# Fitting a minibinder to a bacterial aldo-keto reductase

The surface this binder covers is made of exposed β-strands, their neighbouring loops and one face of a helix. It belongs to the target, a bacterial oxidoreductase of the aldo-keto reductase family. The 71-residue minibinder lays its own strands alongside the target's and rests its helix on the target's helix.

Target sequence: MTIMRTLKLLSGQTIPVLGMGTWQMGERSHDFATEVAALRHGLDLGLSLIDTAEMYGEGGAEKVVAQAIANRRAEVFLVSKVYPHNASKRGAIAACERTLKRLNTDYLDLYLLHWRGSVPLAETLEAFQTLQQAGKIRSYGVSNFDVEDMEESARLKGGNEIVTNQVLYNLTRRGIEWDLLP

Starting binder: GKLLYSVTVPLYNKNGKFVMQLFIVKEEDSEVRVRVGKDSDGNPYFEVTITDDDGDDDIIVLSEFVAKVLS

This is the structural model for those sequences.
């Protein structure tokens, strides 16, 4: 296994540049054991970043991850995400609690708002700060935010502590050969 | 904070069945290149190259992982 490159987040955490995504996992029960084994193989070879979301498999992907990281939670940089419609002041706290239960862990390394919805961003940031103060998430960020969304967040309490805007580029099998998205 | 991008690479086994996604995190100003194939000895290779805006490359070799997970 080669040495894993990391990036430094504003929180002081380091995040591995390479890990395992779980979109499309946890959708079919007959694939569960295979999906768990694949994640465990990746962890064994040093792919310590796991990206999941409450949306993936409607919680099913988080359950696959829970099994894969059992008894090795400390080795993992664990990311999950909340639906915009769940991201109100009380809603995001409740959603995080459900995610932690499905993952069978006391904390996330990083918790993201999955995309911008109709809930005022100030409510989501307040919830994230509450979760951080309670030790349930170590840092928080957003995903799929445009420039205007990022500018709005920067004006809000807690917005200056957003560690990432994770923008997802989807690759097709033929689109991964060379010169992928910038 | 600085924008981070997520690039996913779906992996399929030799029978064409989806196994998992590789997940790549990059900074906004960097480029990601993925090379996939077999070397002259027939061994699988899989490389991720991340090039920053200064042109410096970081190369991550995943050939052992791909061989183990997708066999």
């Amino acid at each position: 296994m080669t040495i894993m490159r990391t990036l430094k987040l504003l929180s002081g955490q380091t995040i591995p540049v390479l890990g395992m995504g779980t979109w499309q996992m946890g959708e079919r029960s007959h694939d569960f054991a295979t999906e768990v084994a694949a994640l465990r193989h990746g962890l064994d070879l040093g792919l310590s970043l796991i990206d999941t979301a409450e949306m993936y498999g409607e919680g099913g992907a988080e359950k696959v991850v829970a099994q894969a990281i059992a008894n090795r939670r400390a080795e993992v940089f664990l990311v999950s995400k909340v639906y915009p419609h769940n991201a109100s002041k009380r809603g995001a706290i409740a959603a995080c609690e459900r995610t932690l239960k499905r993952l069978n862990t006391d904390y996330l390394d990083l918790y993201l708002l999955h995309w911008r919805g109709s809930v005022p961003l100030a409510e989501t940031l307040e919830a994230f700060q509450t979760l951080q103060q309670a030790g349930k998430i170590r840092s928080y960020g957003v995903s799929n935010f445009d420039v205007e969304d990022m500018e709005e967040s920067a004006r809000l309490k807690g917005g200056n502590e957003i560690v990432t805007n994770q923008v997802l580029y989807n690759l097709t099998r033929r689109g991964i050969e060379w010169d992928l998205l910038p | 904070g600085k924008l981070l991008y997520s690039v996913t690479v779906p992996l399929y086994n030799k029978n064409g069945k989806f196994v998992m996604q590789l997940f790549i995190v990059k900074e906004e100003d960097s480029e990601v290149r993925v090379r996939v194939g077999k070397d002259s000895d027939g061994n699988p290779y899989f490389e991720v190259t991340i090039t920053d805006d200064d042109g410096d490359d970081d190369i991550i070799v995943l050939s052992e992982f791909v061989a183990k997970v997708l066999s």

Every structure and binding effect here is a computed estimate, and none has been measured. Each variant is built on and compared with the template, the best design so far.

## 1. Ser6 to Ile

Problem: Ser6, in the binder's first strand, lies against target Gln166 and makes backbone hydrogen bonds with Val167 and Tyr169. How does mutating it to Ile affect the bound state?

Solution: The bound state is predicted to be stabilised, and this variant becomes the template. Ile keeps those contacts and also reaches target Leu168. Its branched, nonpolar side chain suits a strand and probably buries more surface than Ser.

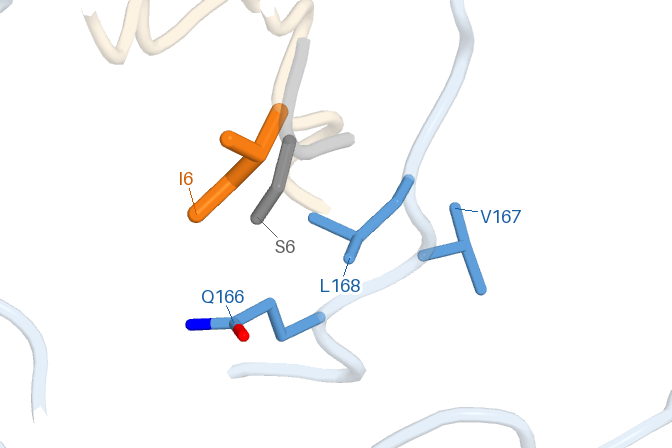
Ser6 to Ile beside target Gln166, Val167 and Leu168, with the old side chain gray, the new one orange and target residues blue. Only one of the repeated predictions is pictured each time, with dashes for its possible hydrogen bonds; the text counts only contacts that most of the models share.

## 2. Ile24 to Thr

Problem: Ile24, in the binder's second strand, rests on target Leu18. Is a Thr variant worth synthesizing for tighter binding?

Solution: No, it is predicted to bind far worse. Thr still touches Leu18, but binder Met20 loses target Met25 and Ala38. Thr is branched like Ile, so the likely cost is placing a smaller, polar group against a hydrophobic partner.

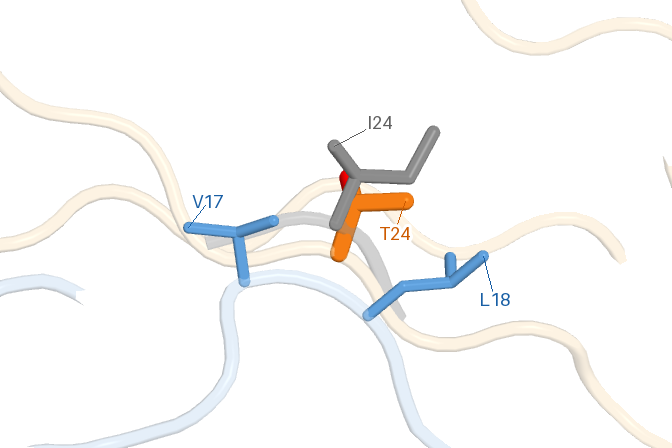
Ile24 to Thr, with target Val17 and Leu18.

## 3. Leu3 to Tyr

Problem: Leu3, in the binder's opening loop, touches target Asn165. Is binding lost with Tyr here?

Solution: No, predicted binding is preserved, and the template keeps Leu. Tyr leaves Asn165 for target Met150 and Thr164, apparently trading one contact patch for another of similar value.

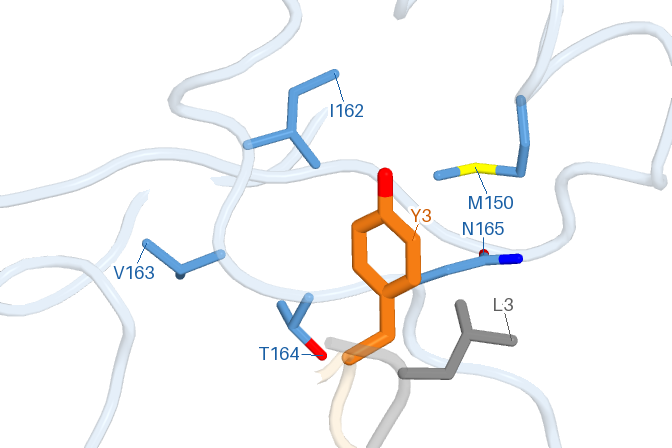
Leu3 to Tyr, with target Met150 and Ile162 through Asn165.

## 4. Lys26 to Pro

Problem: Lys26, in the binder's second strand, only grazes target Leu7. Would Pro strengthen the grip?

Solution: No, the modelled grip weakens, so Lys stays. Pro also just brushes Leu7, while binder Tyr5 and Met20 lose contacts. Proline lacks a backbone NH and restricts the chain's shape, which may distort the strand.

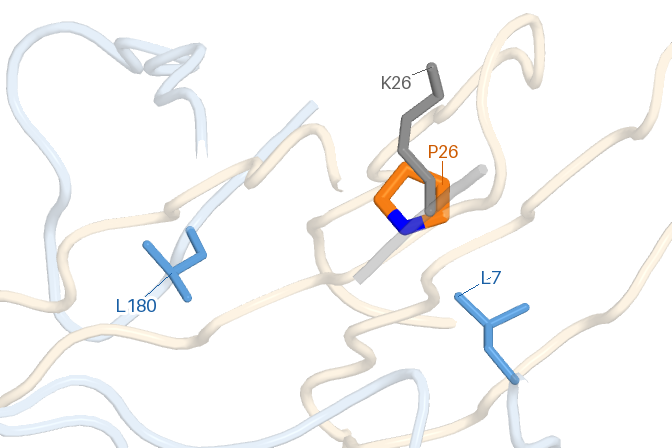
Lys26 to Pro, with target Leu7 and Leu180.

## 5. Phe18 to Glu

Problem: Phe18, in a binder loop, leans on target Gln24. True or false: the Glu variant binds less tightly than the template.

Solution: True, as predicted, so Glu is dropped. It hardly reaches target Trp23 or Gln24. A flexible, charged side chain probably cannot replace the broad face of an aromatic ring.

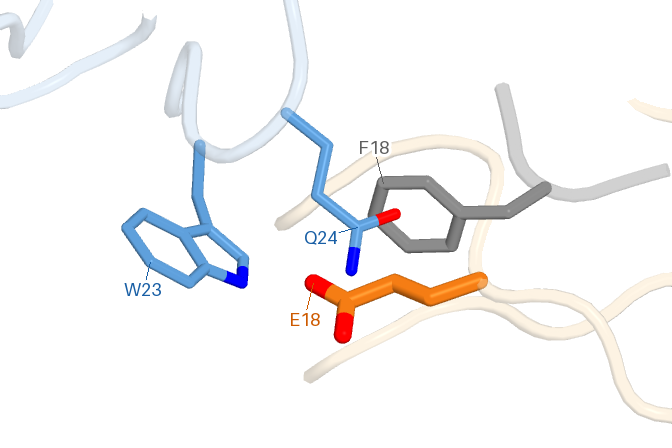
Phe18 to Glu, with target Trp23 and Gln24.

## 6. Leu62 to Tyr and Phe65 to Ala

Problem: Leu62, in the binder's fifth strand, contacts target Leu18. Phe65, in the binder's helix, covers target Gly42, Leu45 and Leu47. What do Tyr62 and Ala65 together do to the bound state?

Solution: It is destabilised in the prediction, and neither mutation is kept. The binder shifts position, Tyr62 leaves Leu18 to graze target Thr2 and Ile3, and Ala65 holds only Leu45. Lost hydrophobic packing is the likely cause, though the two effects cannot be separated.

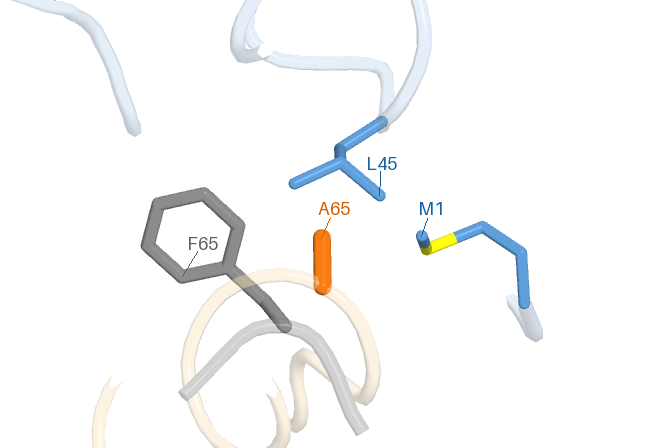
Phe65 to Ala, with target Met1 and Leu45 and the old binder overlaid on the new pose.

## 7. Arg33 to Glu

Problem: Arg33, in the binder's third strand, forms a salt bridge with target Asp179 in the starting model but has no consistent partner in the template. Is the Glu variant worth making?

Solution: Probably not, since predicted binding looks unchanged, and Arg remains. Glu finds no lasting contact either, suggesting that charge here contributes little.

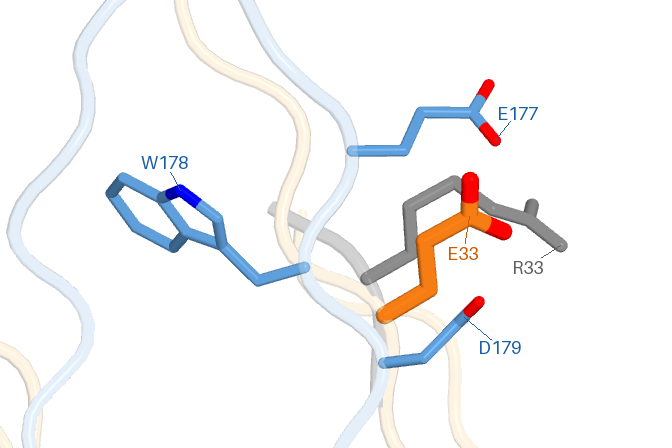
Arg33 to Glu, with target Glu177, Trp178 and Asp179.

## 8. Phe18 to Tyr and Ser63 to Lys

Problem: Binder Phe18 sits against target Gln24, while Ser63, in the binder's helix, makes no stable target contact. Is binding lost with Tyr18 and Lys63?

Solution: No, the model predicts a gain, and both enter the template. Tyr keeps the ring against Gln24 and adds a hydrogen bond to the backbone of target Trp23. Lys63 still has no regular partner. That makes Tyr the more plausible contributor, but neither is tested alone.

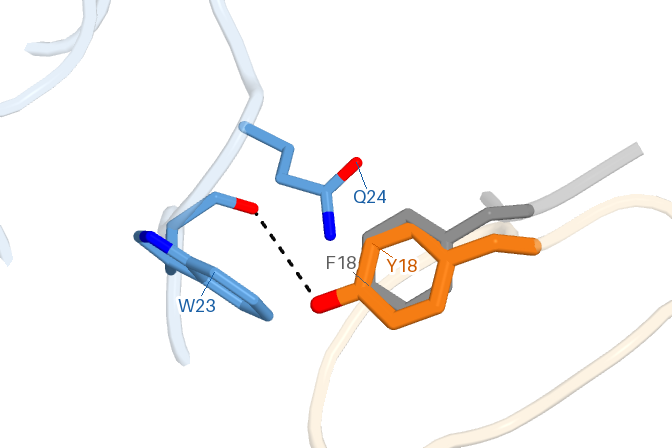
Phe18 to Tyr, with target Trp23 and Gln24.

## 9. Gln21 to Leu and Lys68 to Glu

Problem: Gln21, in the binder's second strand, lies on target Gly21 and pairs with its backbone. Lys68, in the binder's helix, skims target His41. Would Leu21 and Glu68 tighten the hold?

Solution: No, the computed hold is weaker, and the template stands. Leu retains the Gly21 contacts and adds target Trp23, while Glu68 still skims His41. These contacts do not explain the decline, which could come from either mutation.

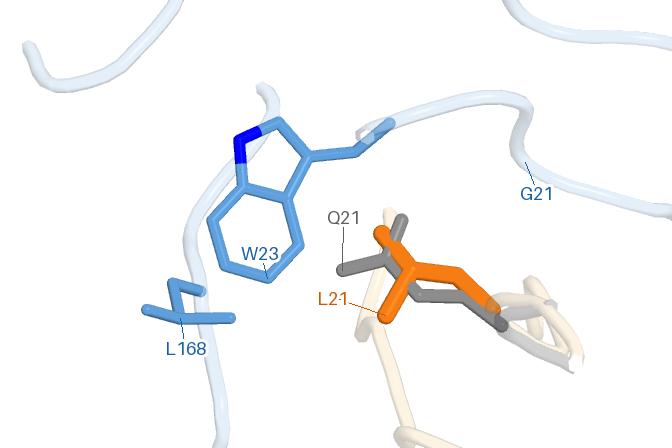
Gln21 to Leu, with target Gly21, Trp23 and Leu168.

## 10. Phe23 to Val

Problem: Phe23, in the binder's second strand, pairs with the backbone of target Gly19 and presses on Gly19, Gly21 and Asp51. True or false: the Val variant binds less tightly.

Solution: False; it is predicted to bind more tightly and becomes the template. Val keeps Gly19 and exchanges Gly21 and the charged Asp51 for nonpolar target Met20 and Leu49. Binder Leu4 also gains backbone hydrogen bonds with target Val163 and Asn165. The smaller, strand-favoring side chain may let the binder seat more closely.

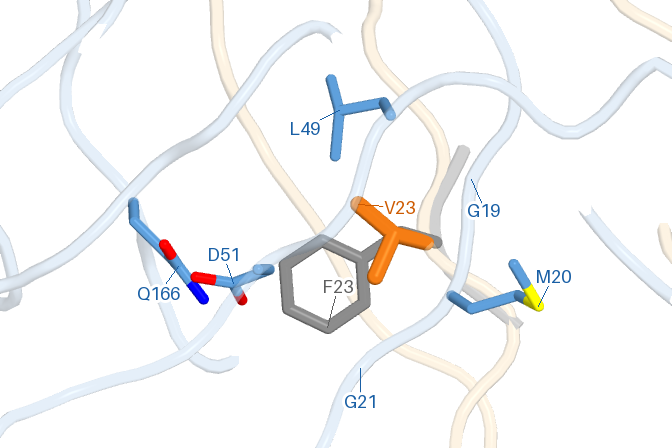
Phe23 to Val, with target Gly19, Met20, Gly21, Leu49, Asp51 and Gln166.

## 11. Val32 to Thr

Problem: Val32, in the binder's third strand, makes a backbone hydrogen bond with target Leu180. How would you characterise the effect of Thr on the bound state?

Solution: The modelled complex is less stable, so Val stays. Thr keeps the bond and adds packing against Leu180, while binder Glu27 loses target Leu7. The two side chains have nearly the same shape, so the hydroxyl may be poorly suited to these nonpolar surroundings.

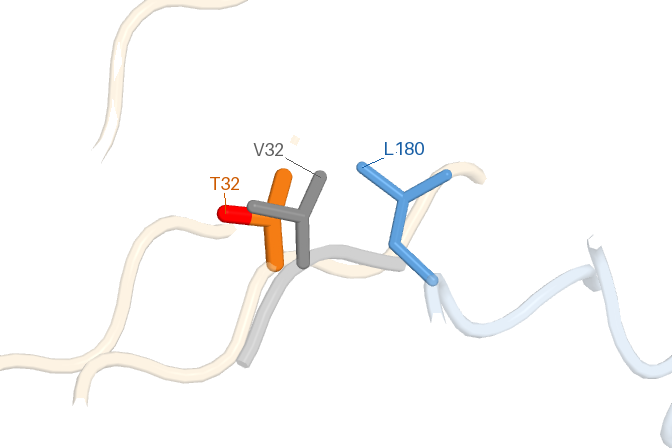
Val32 to Thr, with target Leu180.

## 12. Lys2 to Glu and Glu64 to Asn

Problem: Lys2, in the binder's opening loop, brushes target Leu10. Glu64, in the binder's helix, rests on target Leu45. Is a variant with Glu2 and Asn64 worth synthesizing?

Solution: No, it is expected to bind worse and is set aside. Glu2 still brushes Leu10, and the shorter Asn64 scarcely reaches Leu45. Lost packing, Asn's poor fit in helices or the charge reversal at position 2 could each contribute.

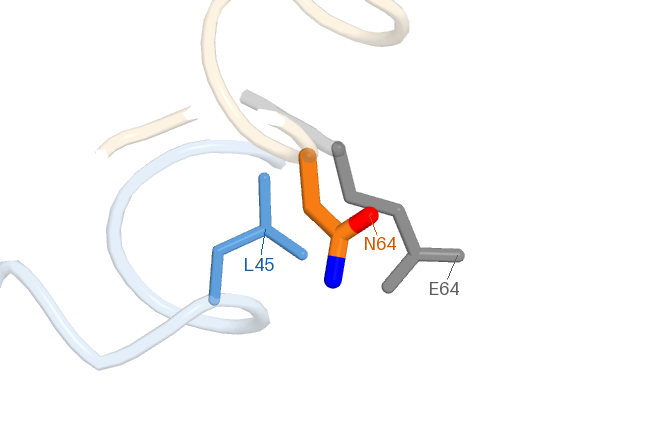
Glu64 to Asn, with target Leu45.

## 13. Lys2 to Asp and Leu3 to Phe

Problem: Binder Lys2 lightly touches target Leu10, and binder Leu3 now nestles against target Met150, Ile162, Val163 and Thr164. Is binding lost with Asp2 and Phe3?

Solution: Yes, predicted binding declines, and both are discarded. Asp2 gains backbone hydrogen bonds with target Lys8 and Leu10, and Phe3 adds Asn165, so the contacts offer no explanation. Both variants with an acid at position 2 fare worse, but each carries a second mutation.

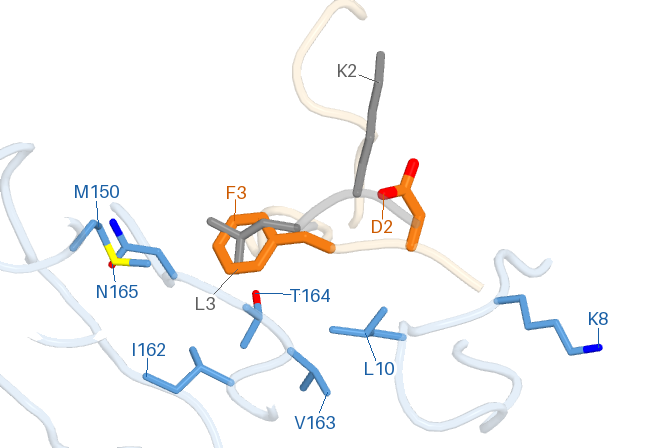
Leu3 to Phe and Lys2 to Asp, with target Lys8, Leu10, Met150 and Ile162 through Asn165.

## 14. Tyr5 to Trp

Problem: Tyr5, in the binder's first strand, lies across target Asn165 and Val167. Would Trp give a firmer grip?

Solution: No, modelled binding stays roughly where it was, and Tyr is retained. Trp touches only Val167, which suggests that either ring covers this spot adequately.

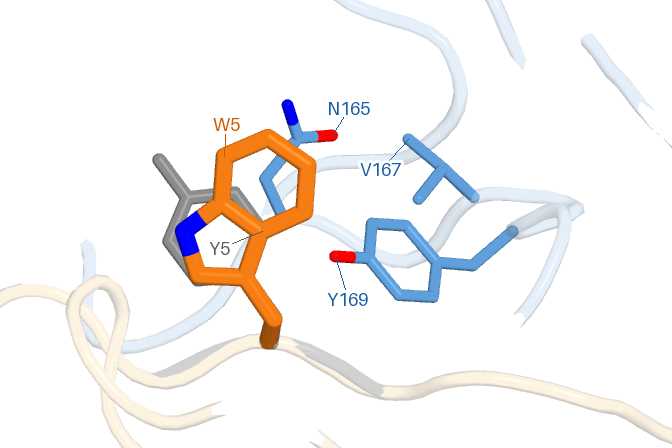
Tyr5 to Trp, with target Asn165, Val167 and Tyr169.

## 15. Thr8 to Asn

Problem: Thr8, in the binder's first strand, makes glancing contact with target Asp51, Gln166 and Leu171. True or false: the Asn variant binds less tightly than the template.

Solution: True, according to the prediction, so Thr stays. Asn does form hydrogen bonds with Asp51 and Gln166. These may not repay the cost of shedding water from polar groups and giving up Thr's preference for strands.

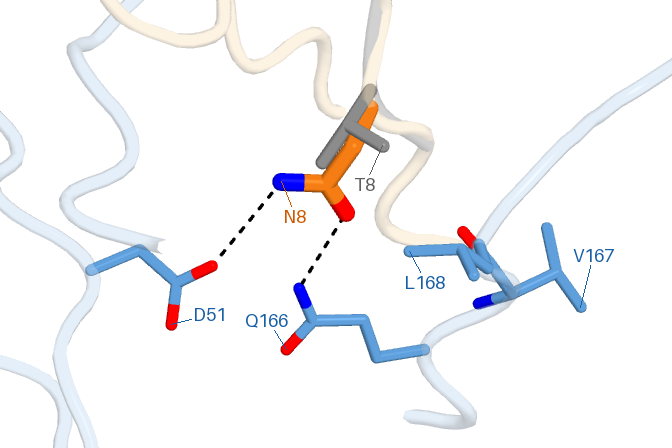
Thr8 to Asn, with target Asp51, Gln166, Val167 and Leu168.

## What this target wants

The best design is variant 10, which carries Ser6 to Ile, Phe18 to Tyr, Phe23 to Val and Ser63 to Lys. It is predicted to bind far better than the starting binder, with a confidently modelled interface.

Final binder: GKLLYIVTVPLYNKNGKYVMQLVIVKEEDSEVRVRVGKDSDGNPYFEVTITDDDGDDDIIVLKEFVAKVLS

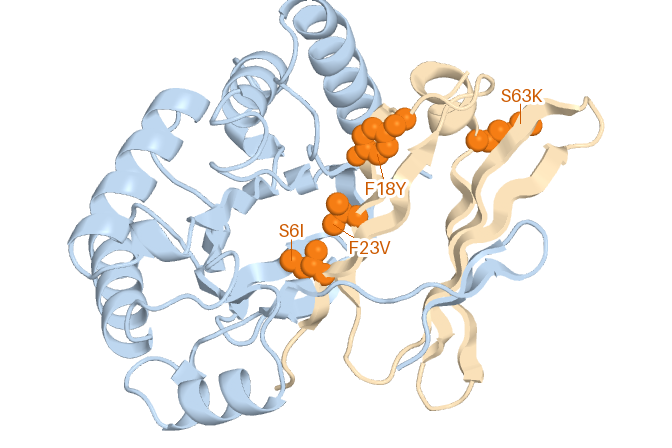
The whole final complex, with the target pale blue, the binder pale orange and the mutated side chains shown as orange spheres.

The predictions favor a binder anchored by backbone pairing. Binder residues 4 and 6 pair along target Val163 to Val167, residues 21, 23 and 25 along Val17 to Gly21, and residues 32, 34 and 36 along Ile176 to Leu180.

On those strands, they favor branched, nonpolar side chains: Ile6, Val23, Val32 and especially Ile24 against target Leu18. Binder position 18 appears to need an aromatic ring beside target Trp23 and Gln24, with Tyr offering an extra hydrogen bond. Binder Leu62 and Phe65, tested only together, are best left on their hydrophobic patches. Positions 3, 5 and 33 tolerate the single substitutions tried.

The predictions discourage Thr at binder positions 24 and 32, Pro at 26, Glu at 18 and Asn at 8. Extra contacts alone are a poor guide, since several variants gain them and are still predicted to bind worse.